The site on this bacterial Rrf2 family transcriptional regulator posed a mixed chemical problem. Aliphatic and aromatic side chains, most of them on helices, lay beside arginines, lysines and acidic groups, so a binder had to cover nonpolar surface without stranding charges away from water. Nothing was measured: all structures were predictions, and all outcomes were computed from them.

Target sequence: MQITREGDYGIRSVLYLARQPFKKISFVNEISEEYKIPRSFLAKILQKLVKAKLIRSYRGVKGGFSLAKQAREISMLDVIEAIEGKMCLNICLVDKKKCSFSKHCPVSPVWAAVQVKFTDMLKKMNFEDLARQK

Starting binder, a 70-residue minibinder: GKYPHFFFYLFYILFRILEELMEEVKDKDPEAYRALAARYERFSRQMRRWQREDEEEMEREEEEEEEASN

Backbone model:
């Protein structure tokens, strides 16, 4: 798993929507301005979140989005995987498609343990709890 | 700040996991320890880079707000 700027923007997008009344339709400019997400990235990020069924888009409303399910049903892991993909669940800072530790690294069992612990913690972080912070 | 900086929370979680595993292998597997320590350092450098970028963005926003109020 990689930690990237696009992942952060995805997390911010879902957090913004989780702080709104359930089913409220929020517009792209709202999300961009309130949570400081560059518009150049935001449209693509929202498409990935829609494809993962974490948010819903609305036809006839330009740039309108809401959560597709309750905030407590959306985990941090769900959002990160929607943006970054599952193929790189290891802690690889630069190569998300080829996690070299899974096959050829003598410390591969240690990295598998890191990955399990990290993903388990991320699964427990839901957006209802995150929305109540600060 | 209207929102938490989730990158710092993610790095914090990751550092705690690495520190725990490094302690577990410290005396038992020096090669695993060195590999974990090297990755810890790489993550630390990435986190510090993100901190600088975030601070620079805050400074630009403050300058823009000051200019807009003139």
């Amino acid at each position: 798993m990689q930690i990237t700027r696009e992942g952060d923007y995805g997390i911010r997008s879902v957090l913004y929507l989780a702080r709104q009344p359930f089913k409220k339709i929020s517009f792209v400019n709202e999300i961009s301005e309130e949570y400081k997400i560059p518009r150049s990235f935001l449209a693509k990020i929202l498409q990935k979140l829609v494809k993962a069924k974490l948010i819903r888009s609305y036809r006839g409303v330009k740039g309108g989005f809401s959560l597709a399910k309750q905030a407590r049903e959306i985990s941090m892991l769900d959002v990160i995987e929607a943006i970054e993909g599952k193929m790189c669940l290891n802690i690889c800072l630069v190569d998300k498609k080829k996690c070299s530790f899974s096959k050829h690294c003598p410390v591969s069992p240690v990295w598998a343990a890191v990955q399990v612990k990290f993903t388990d913690m991320l699964k427990k972080m839901n957006f209802e709890d995150l929305a109540r912070q600060k | 700040g209207k929102y938490p900086h989730f990158f710092f929370y993610l790095f914090y979680i990751l550092f705690r996991i690495l520190e725990e595993l490094m302690e577990e292998v410290k005396d038992k597997d020096p090669e695993a320890y060195r590999a974990l320590a090297a990755r810890y350092e790489r993550f630390s450098r990435q986190m510090r880079r993100w901190q600088r970028e975030d601070e620079e963005e805050m400074e630009r926003e403050e300058e823009e707000e000051e200019e807009a109020s003139n």

Each variant was built on the best design so far, called the reference, and compared with it. All replacements were in the binder.

## Variant 1: L10Q

L10Q, in the first helix, ranked better and became the reference. Leucine had touched target I3 and I80; glutamine kept both and reached I11. The binder also shifted, bringing its Y9 and I13 against target M76 and moving its F7 from target D8 to R12. A polar residue is an unexpected fit among isoleucines, so the benefit may have come from this repositioning.

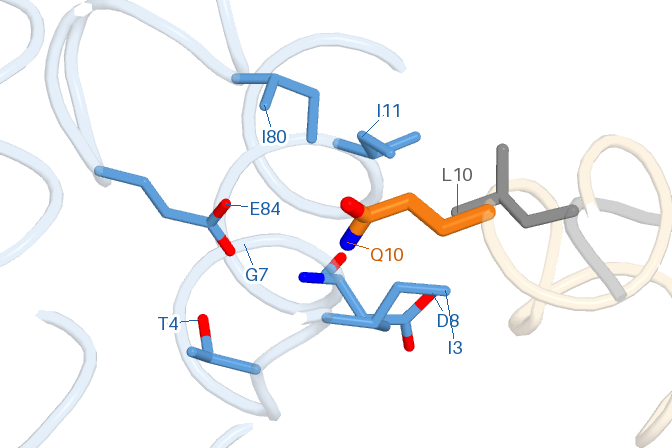
L10Q among target I3, I11 and I80, with the old side chain gray, the new one orange and target residues blue. Throughout, dashed lines are the polar contacts of just the one model drawn; the text counts only contacts that most of the models share.

## Variant 2: R39P

Predicted affinity fell sharply with R39P. In the second helix, the arginine had lain against target W111, and the variant could not be placed reliably. Proline lacks both that reach and a backbone amide hydrogen, so it probably disturbed the helix as well as the contact.

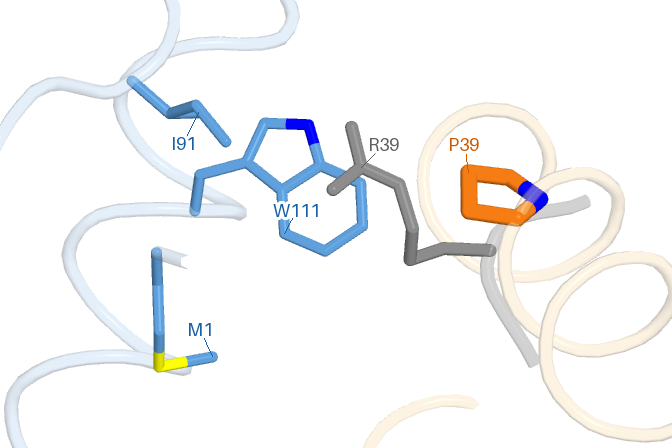
R39P overlaid on the earlier pose, near target W111.

## Variant 3: F8I

F8I ranked worse. The phenylalanine, in the binder's opening loop, had only grazed target D8 and R12, yet isoleucine left the binding mode uncertain. Such faint contacts did not explain the loss.

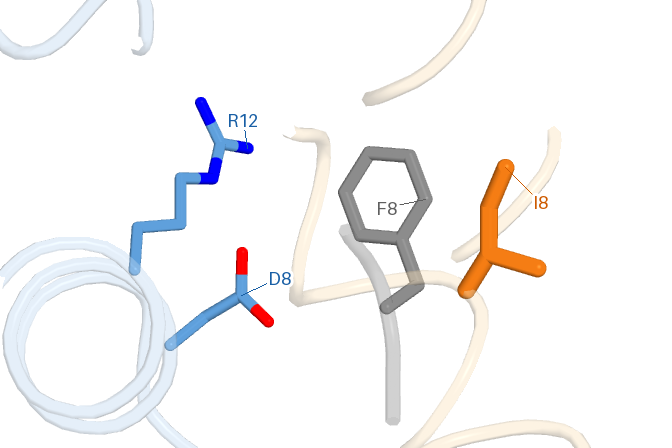
F8I overlaid on the earlier pose, beside target D8 and R12.

## Variant 4: F6Y

With F6Y, the design ranked far worse. This loop ring had rested on target L15, and no dependable complex emerged for tyrosine. The added hydroxyl may have been crowded or poorly solvated there.

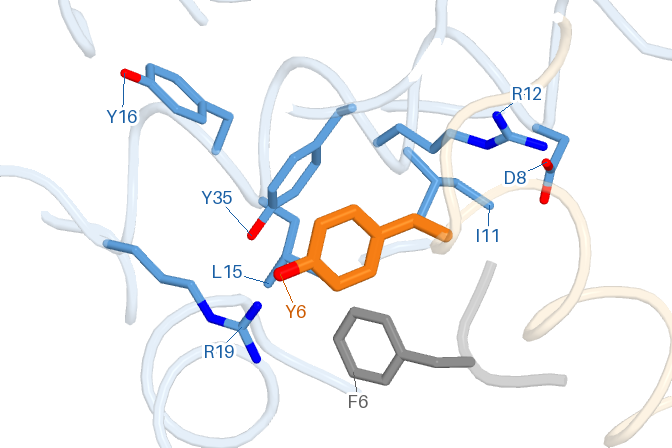
F6Y overlaid on the earlier pose, near target I11, L15 and Y35.

## Variant 5: F11L

F11L greatly decreased predicted affinity. The first-helix phenylalanine had covered target I3, while the leucine version found no convincing placement. Both are hydrophobic, which suggested that the ring's size or flat shape mattered.

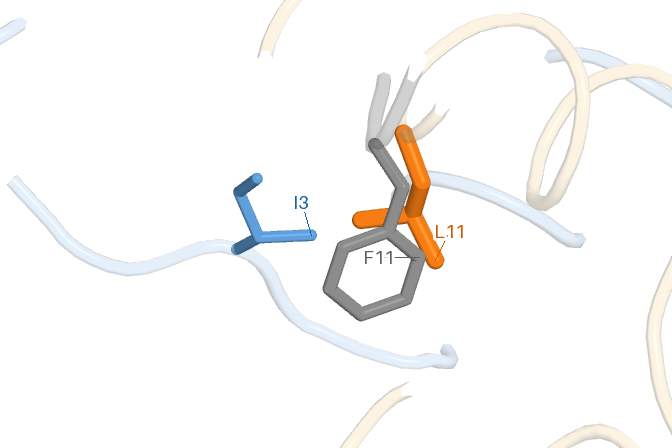
F11L overlaid on the earlier pose, next to target I3.

## Variant 6: D54W

D54W ranked far below the reference. The second-helix aspartate had formed salt bridges with target R5 and R12. Tryptophan removed the complementary charge and added bulk, either of which could explain why the model no longer settled on a complex.

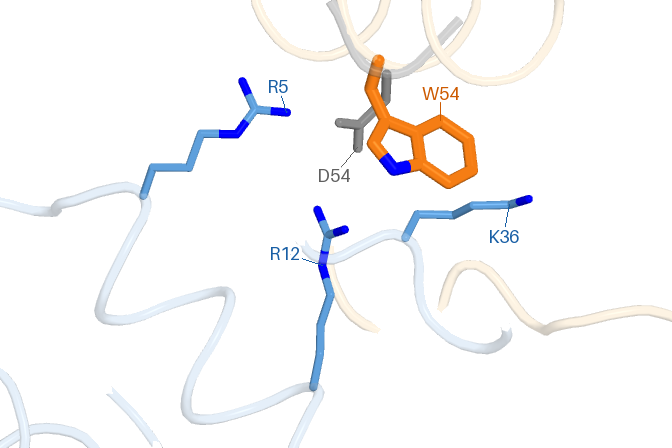
D54W overlaid on the earlier pose, with target R5, R12 and K36.

## Variant 7: F7Y/R42W/F43I

Together, F7Y/R42W/F43I lowered predicted affinity. Binder F7 had leaned on target R12 and Y35, while R42 and F43 in the second helix had brushed target Q2 and I3, respectively. The new arrangement was unreliable, and no single replacement could be blamed.

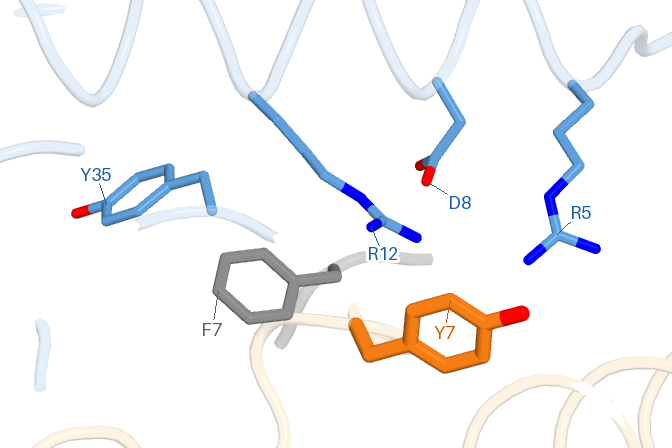
F7Y overlaid on the earlier pose, near target R12 and Y35.

## Variant 8: I13Y

A large drop in predicted affinity followed I13Y. Isoleucine had nestled among target M76, F118, M121 and M125. Tyrosine gave no trustworthy pose, plausibly because its long ring and polar tip did not fit this hydrophobic pocket.

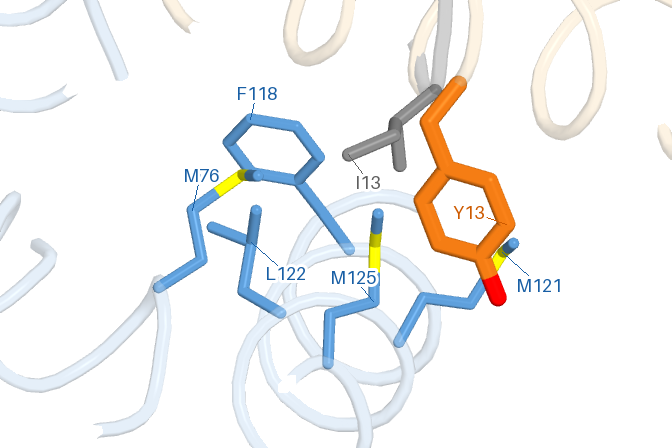
I13Y overlaid on the earlier pose, among target M76, F118, M121 and M125.

## Variant 9: L21F

L21F increased predicted affinity and was carried forward. Further along the first helix, leucine had met target V114 and K117; phenylalanine met A113 and V114. Its broad face probably covered these small nonpolar side chains more fully.

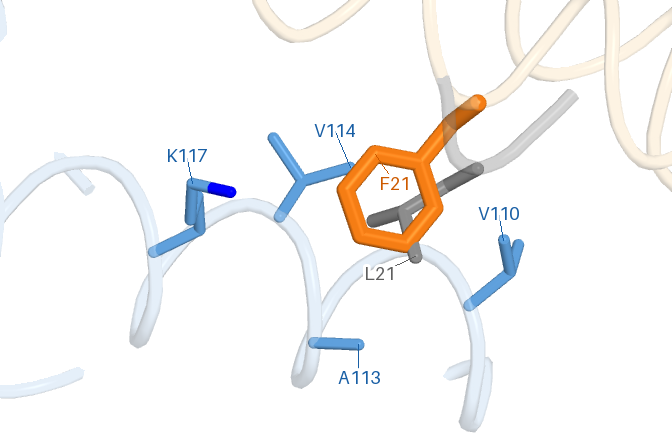
L21F beside target A113, V114 and K117.

## Variant 10: E53Y

The E53Y variant ranked worse. Tyrosine still touched target R5 but could not keep glutamate's salt bridge. The binder shifted: its Y3 gained a hydrogen bond to target R12, while its F7 lost R12 and K36 and its F8 lost D8. The new contacts apparently did not repay the lost charge pairing and loop packing.

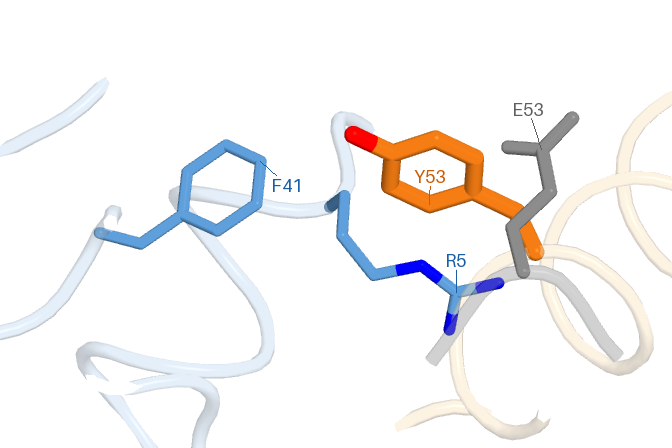
E53Y with target R5 and F41.

## Variant 11: I17E

I17E ranked far worse. Isoleucine had sat in the first helix against target V114, K117, F118 and M121, and the glutamate version had no credible pose. Despite the nearby lysine, burying a carboxylate on this largely nonpolar surface was probably too costly.

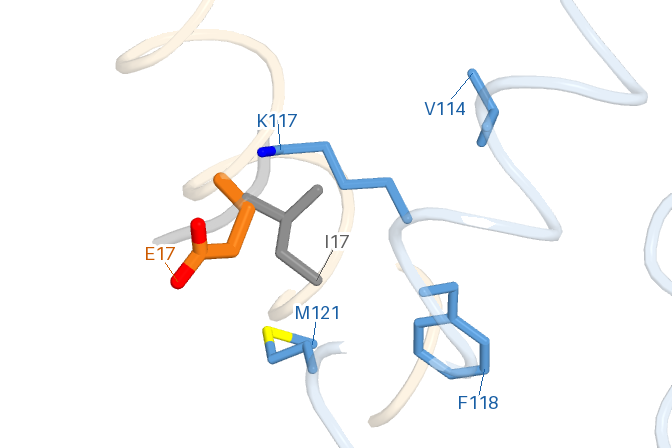
I17E overlaid on the earlier pose, facing target V114, K117, F118 and M121.

## Variant 12: F21A

Predicted affinity decreased with F21A. The ring had spanned target A113 and V114, whereas alanine scarcely reached V114. A new hydrogen bond from binder R39 to target N90 did not compensate. Like L21F, this suggested that position 21 benefited from a large nonpolar surface.

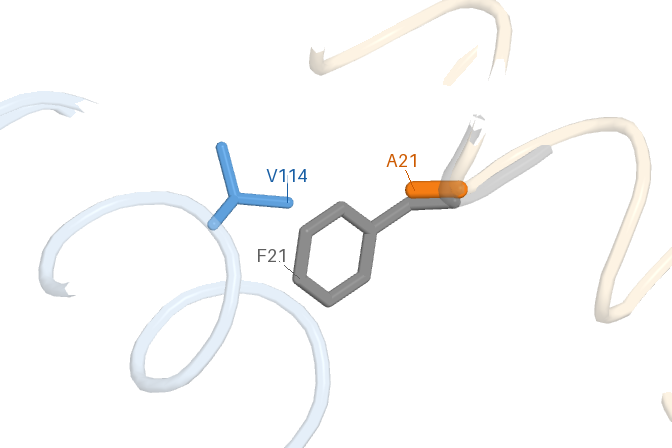
F21A near target V114, with the old binder overlaid on the new pose.

## Variant 13: Q10Y/F21N/D54V

The combination Q10Y/F21N/D54V ranked far worse, and its placement was uncertain. It put a bulky ring where glutamine had met target I3, I11 and I80, and a small amide where phenylalanine had covered A113 and V114. It also removed the aspartate that paired with target R5 and R12 and hydrogen-bonded to target Y9. Any of these could have contributed.

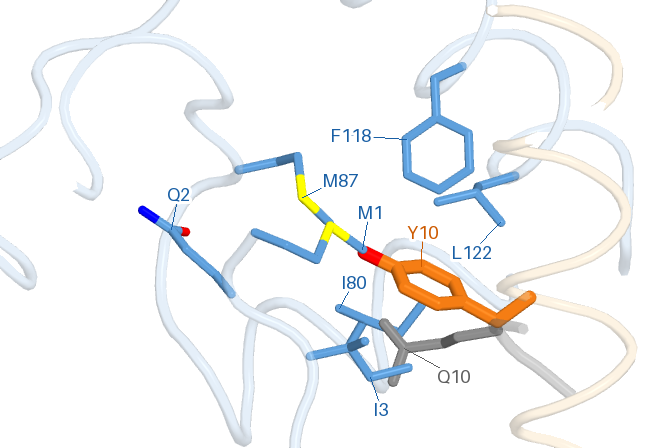
Q10Y with target I3, I80 and F118.

## Variant 14: L36W

L36W reduced predicted affinity steeply. The second-helix leucine had touched target V110, and tryptophan yielded no well-defined complex. The indole was probably too large for the space.

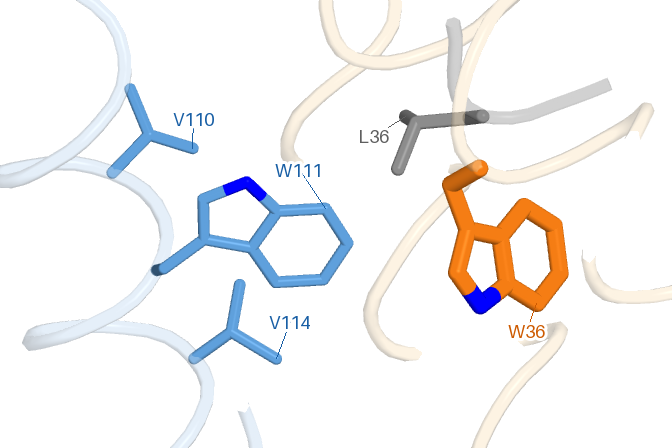
L36W near target V110, W111 and V114.

## Variant 15: K2H/I17V/A35L

K2H/I17V/A35L ranked better, and all three were kept. Neither residue at position 2 made a lasting target contact. Valine retained target V114 and K117 but lost F118 and M121, while leucine reached target V107, which alanine had not steadily touched in the reference. Binder F21 also gained target K117. The added nonpolar contacts may have helped, but no replacement was isolated.

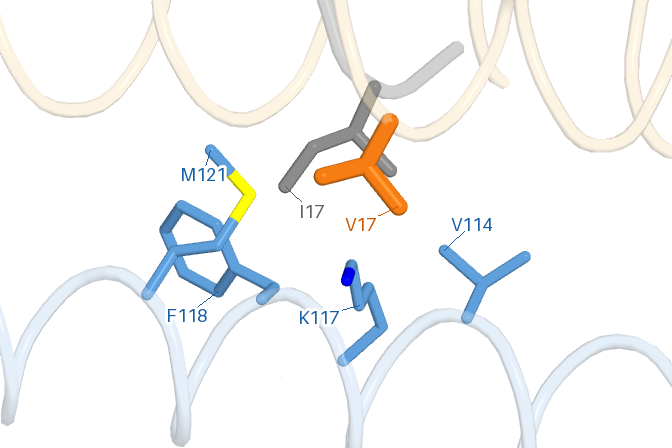
I17V facing target V114, K117, F118 and M121.

## Variant 16: F43Y/M47L/W50E

Predicted affinity rose with F43Y/M47L/W50E, which became the reference. Tyrosine kept phenylalanine's contacts with target I3 and W111 and added a hydrogen bond to the M1 backbone. Position 47 had no stable target partner before or after. Glutamate gave up tryptophan's contacts with target I3 and T4 but formed a salt bridge to R5, while binder D54 lost its own to that arginine. Binder E57 gained target F41. Both new polar interactions were plausible contributors.

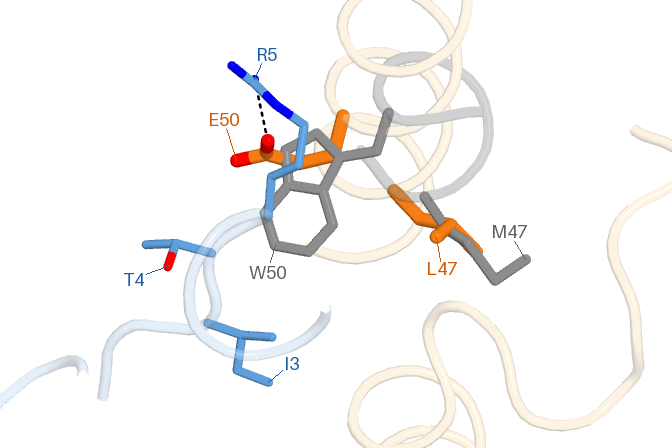
W50E and M47L, with target I3, T4 and R5.

## Variant 17: F7L/Y9L/F11L

F7L/Y9L/F11L ranked far worse. Binder F7 had contacted target R12, Y35 and K36, but leucine only skimmed D8 and R12. At position 9, leucine kept target M76 and lost M125 and L130, while L11 still met target I3. Smaller side chains covered less surface, though F11L, already costly in variant 5, might have sufficed to cause the drop.

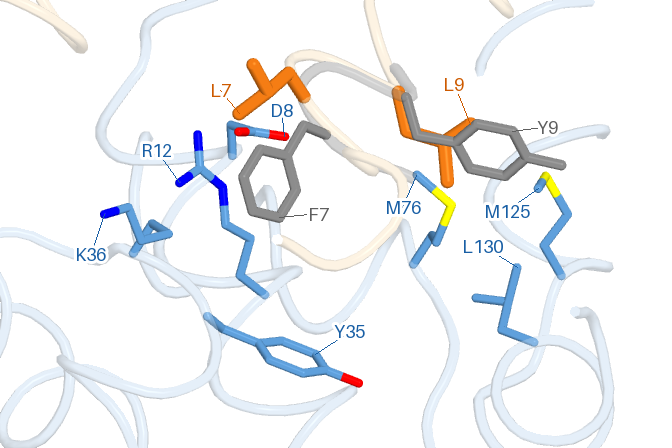
Y9L and F7L, with target R12, Y35, K36, M76, M125 and L130.

## Variant 18: F11L

On the current reference, F11L alone again caused a large decrease in predicted affinity. Leucine still touched target I3, and binder F8 gained target R5, but binder F7, L14 and A32 lost target Y35, M1 and V110, respectively. The ring thus seemed to support packing well beyond its direct partner.

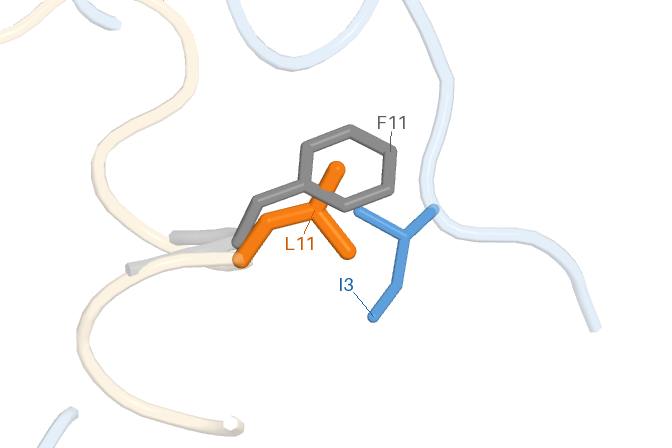
F11L against target I3.

## Variant 19: Y43F

Y43F left the ranking essentially unchanged and was not adopted. Phenylalanine kept target W111 but lost I3 and the hydrogen bond to M1. Elsewhere, binder Q10 and E50 gained hydrogen bonds to the backbone of target T4 and R5, respectively. The hydroxyl appeared dispensable, which pointed toward W50E or M47L for the gain in variant 16, without separating them.

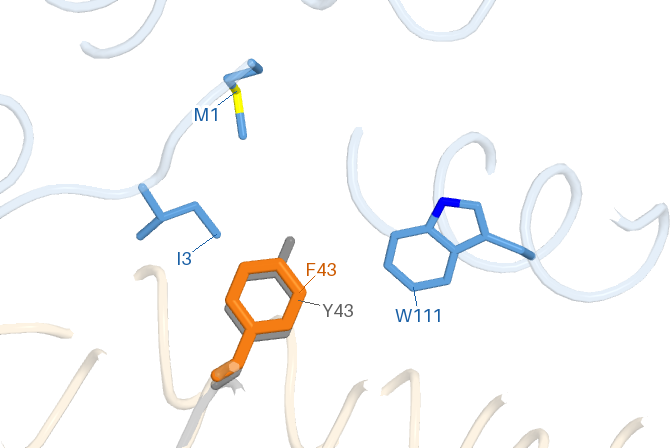
Y43F with target M1, I3 and W111.

## The final design

The best design was variant 16, carrying K2H/L10Q/I17V/L21F/A35L/F43Y/M47L/W50E. It ranked far better than the start, and its interface was predicted with confidence.

Final binder: GHYPHFFFYQFYILFRVLEEFMEEVKDKDPEAYRLLAARYERYSRQLRREQREDEEEMEREEEEEEEASN

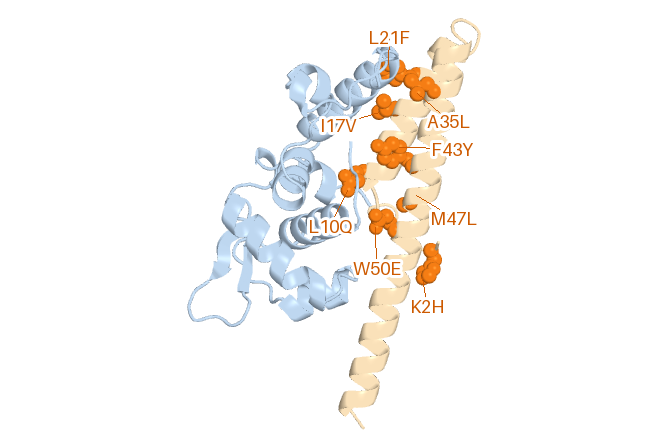
The final complex, with the target pale blue, the binder pale orange and side chains that differ from the start as orange spheres.

## What this target wanted

The predictions favored a closely fitted, mostly hydrophobic first helix. Binder I13 occupied the pocket of target M76, F118, M121 and M125, position 17 suited isoleucine or valine beside target V114, and phenylalanine did best at 21, over target A113 and V114. Binder F11 needed its ring against target I3, while glutamine outranked leucine at neighboring position 10. In the opening loop, phenylalanine was preferred at 6 and 8.

On the second helix, the predictions favored leucine at 36 against target V110, arginine at 39 and either aromatic residue, tyrosine or phenylalanine, at 43 against target W111. Further along, acidic side chains matched the target's arginines, with binder E50 and E53 pairing with R5, and D54 with R12.

The changes to avoid, by these predictions, were larger rings at 13 or 36, a hydroxyl on F6, a charge at 17, proline at 39, smaller side chains at 11 or 21, and aromatic residues in place of the acids at 53 and 54.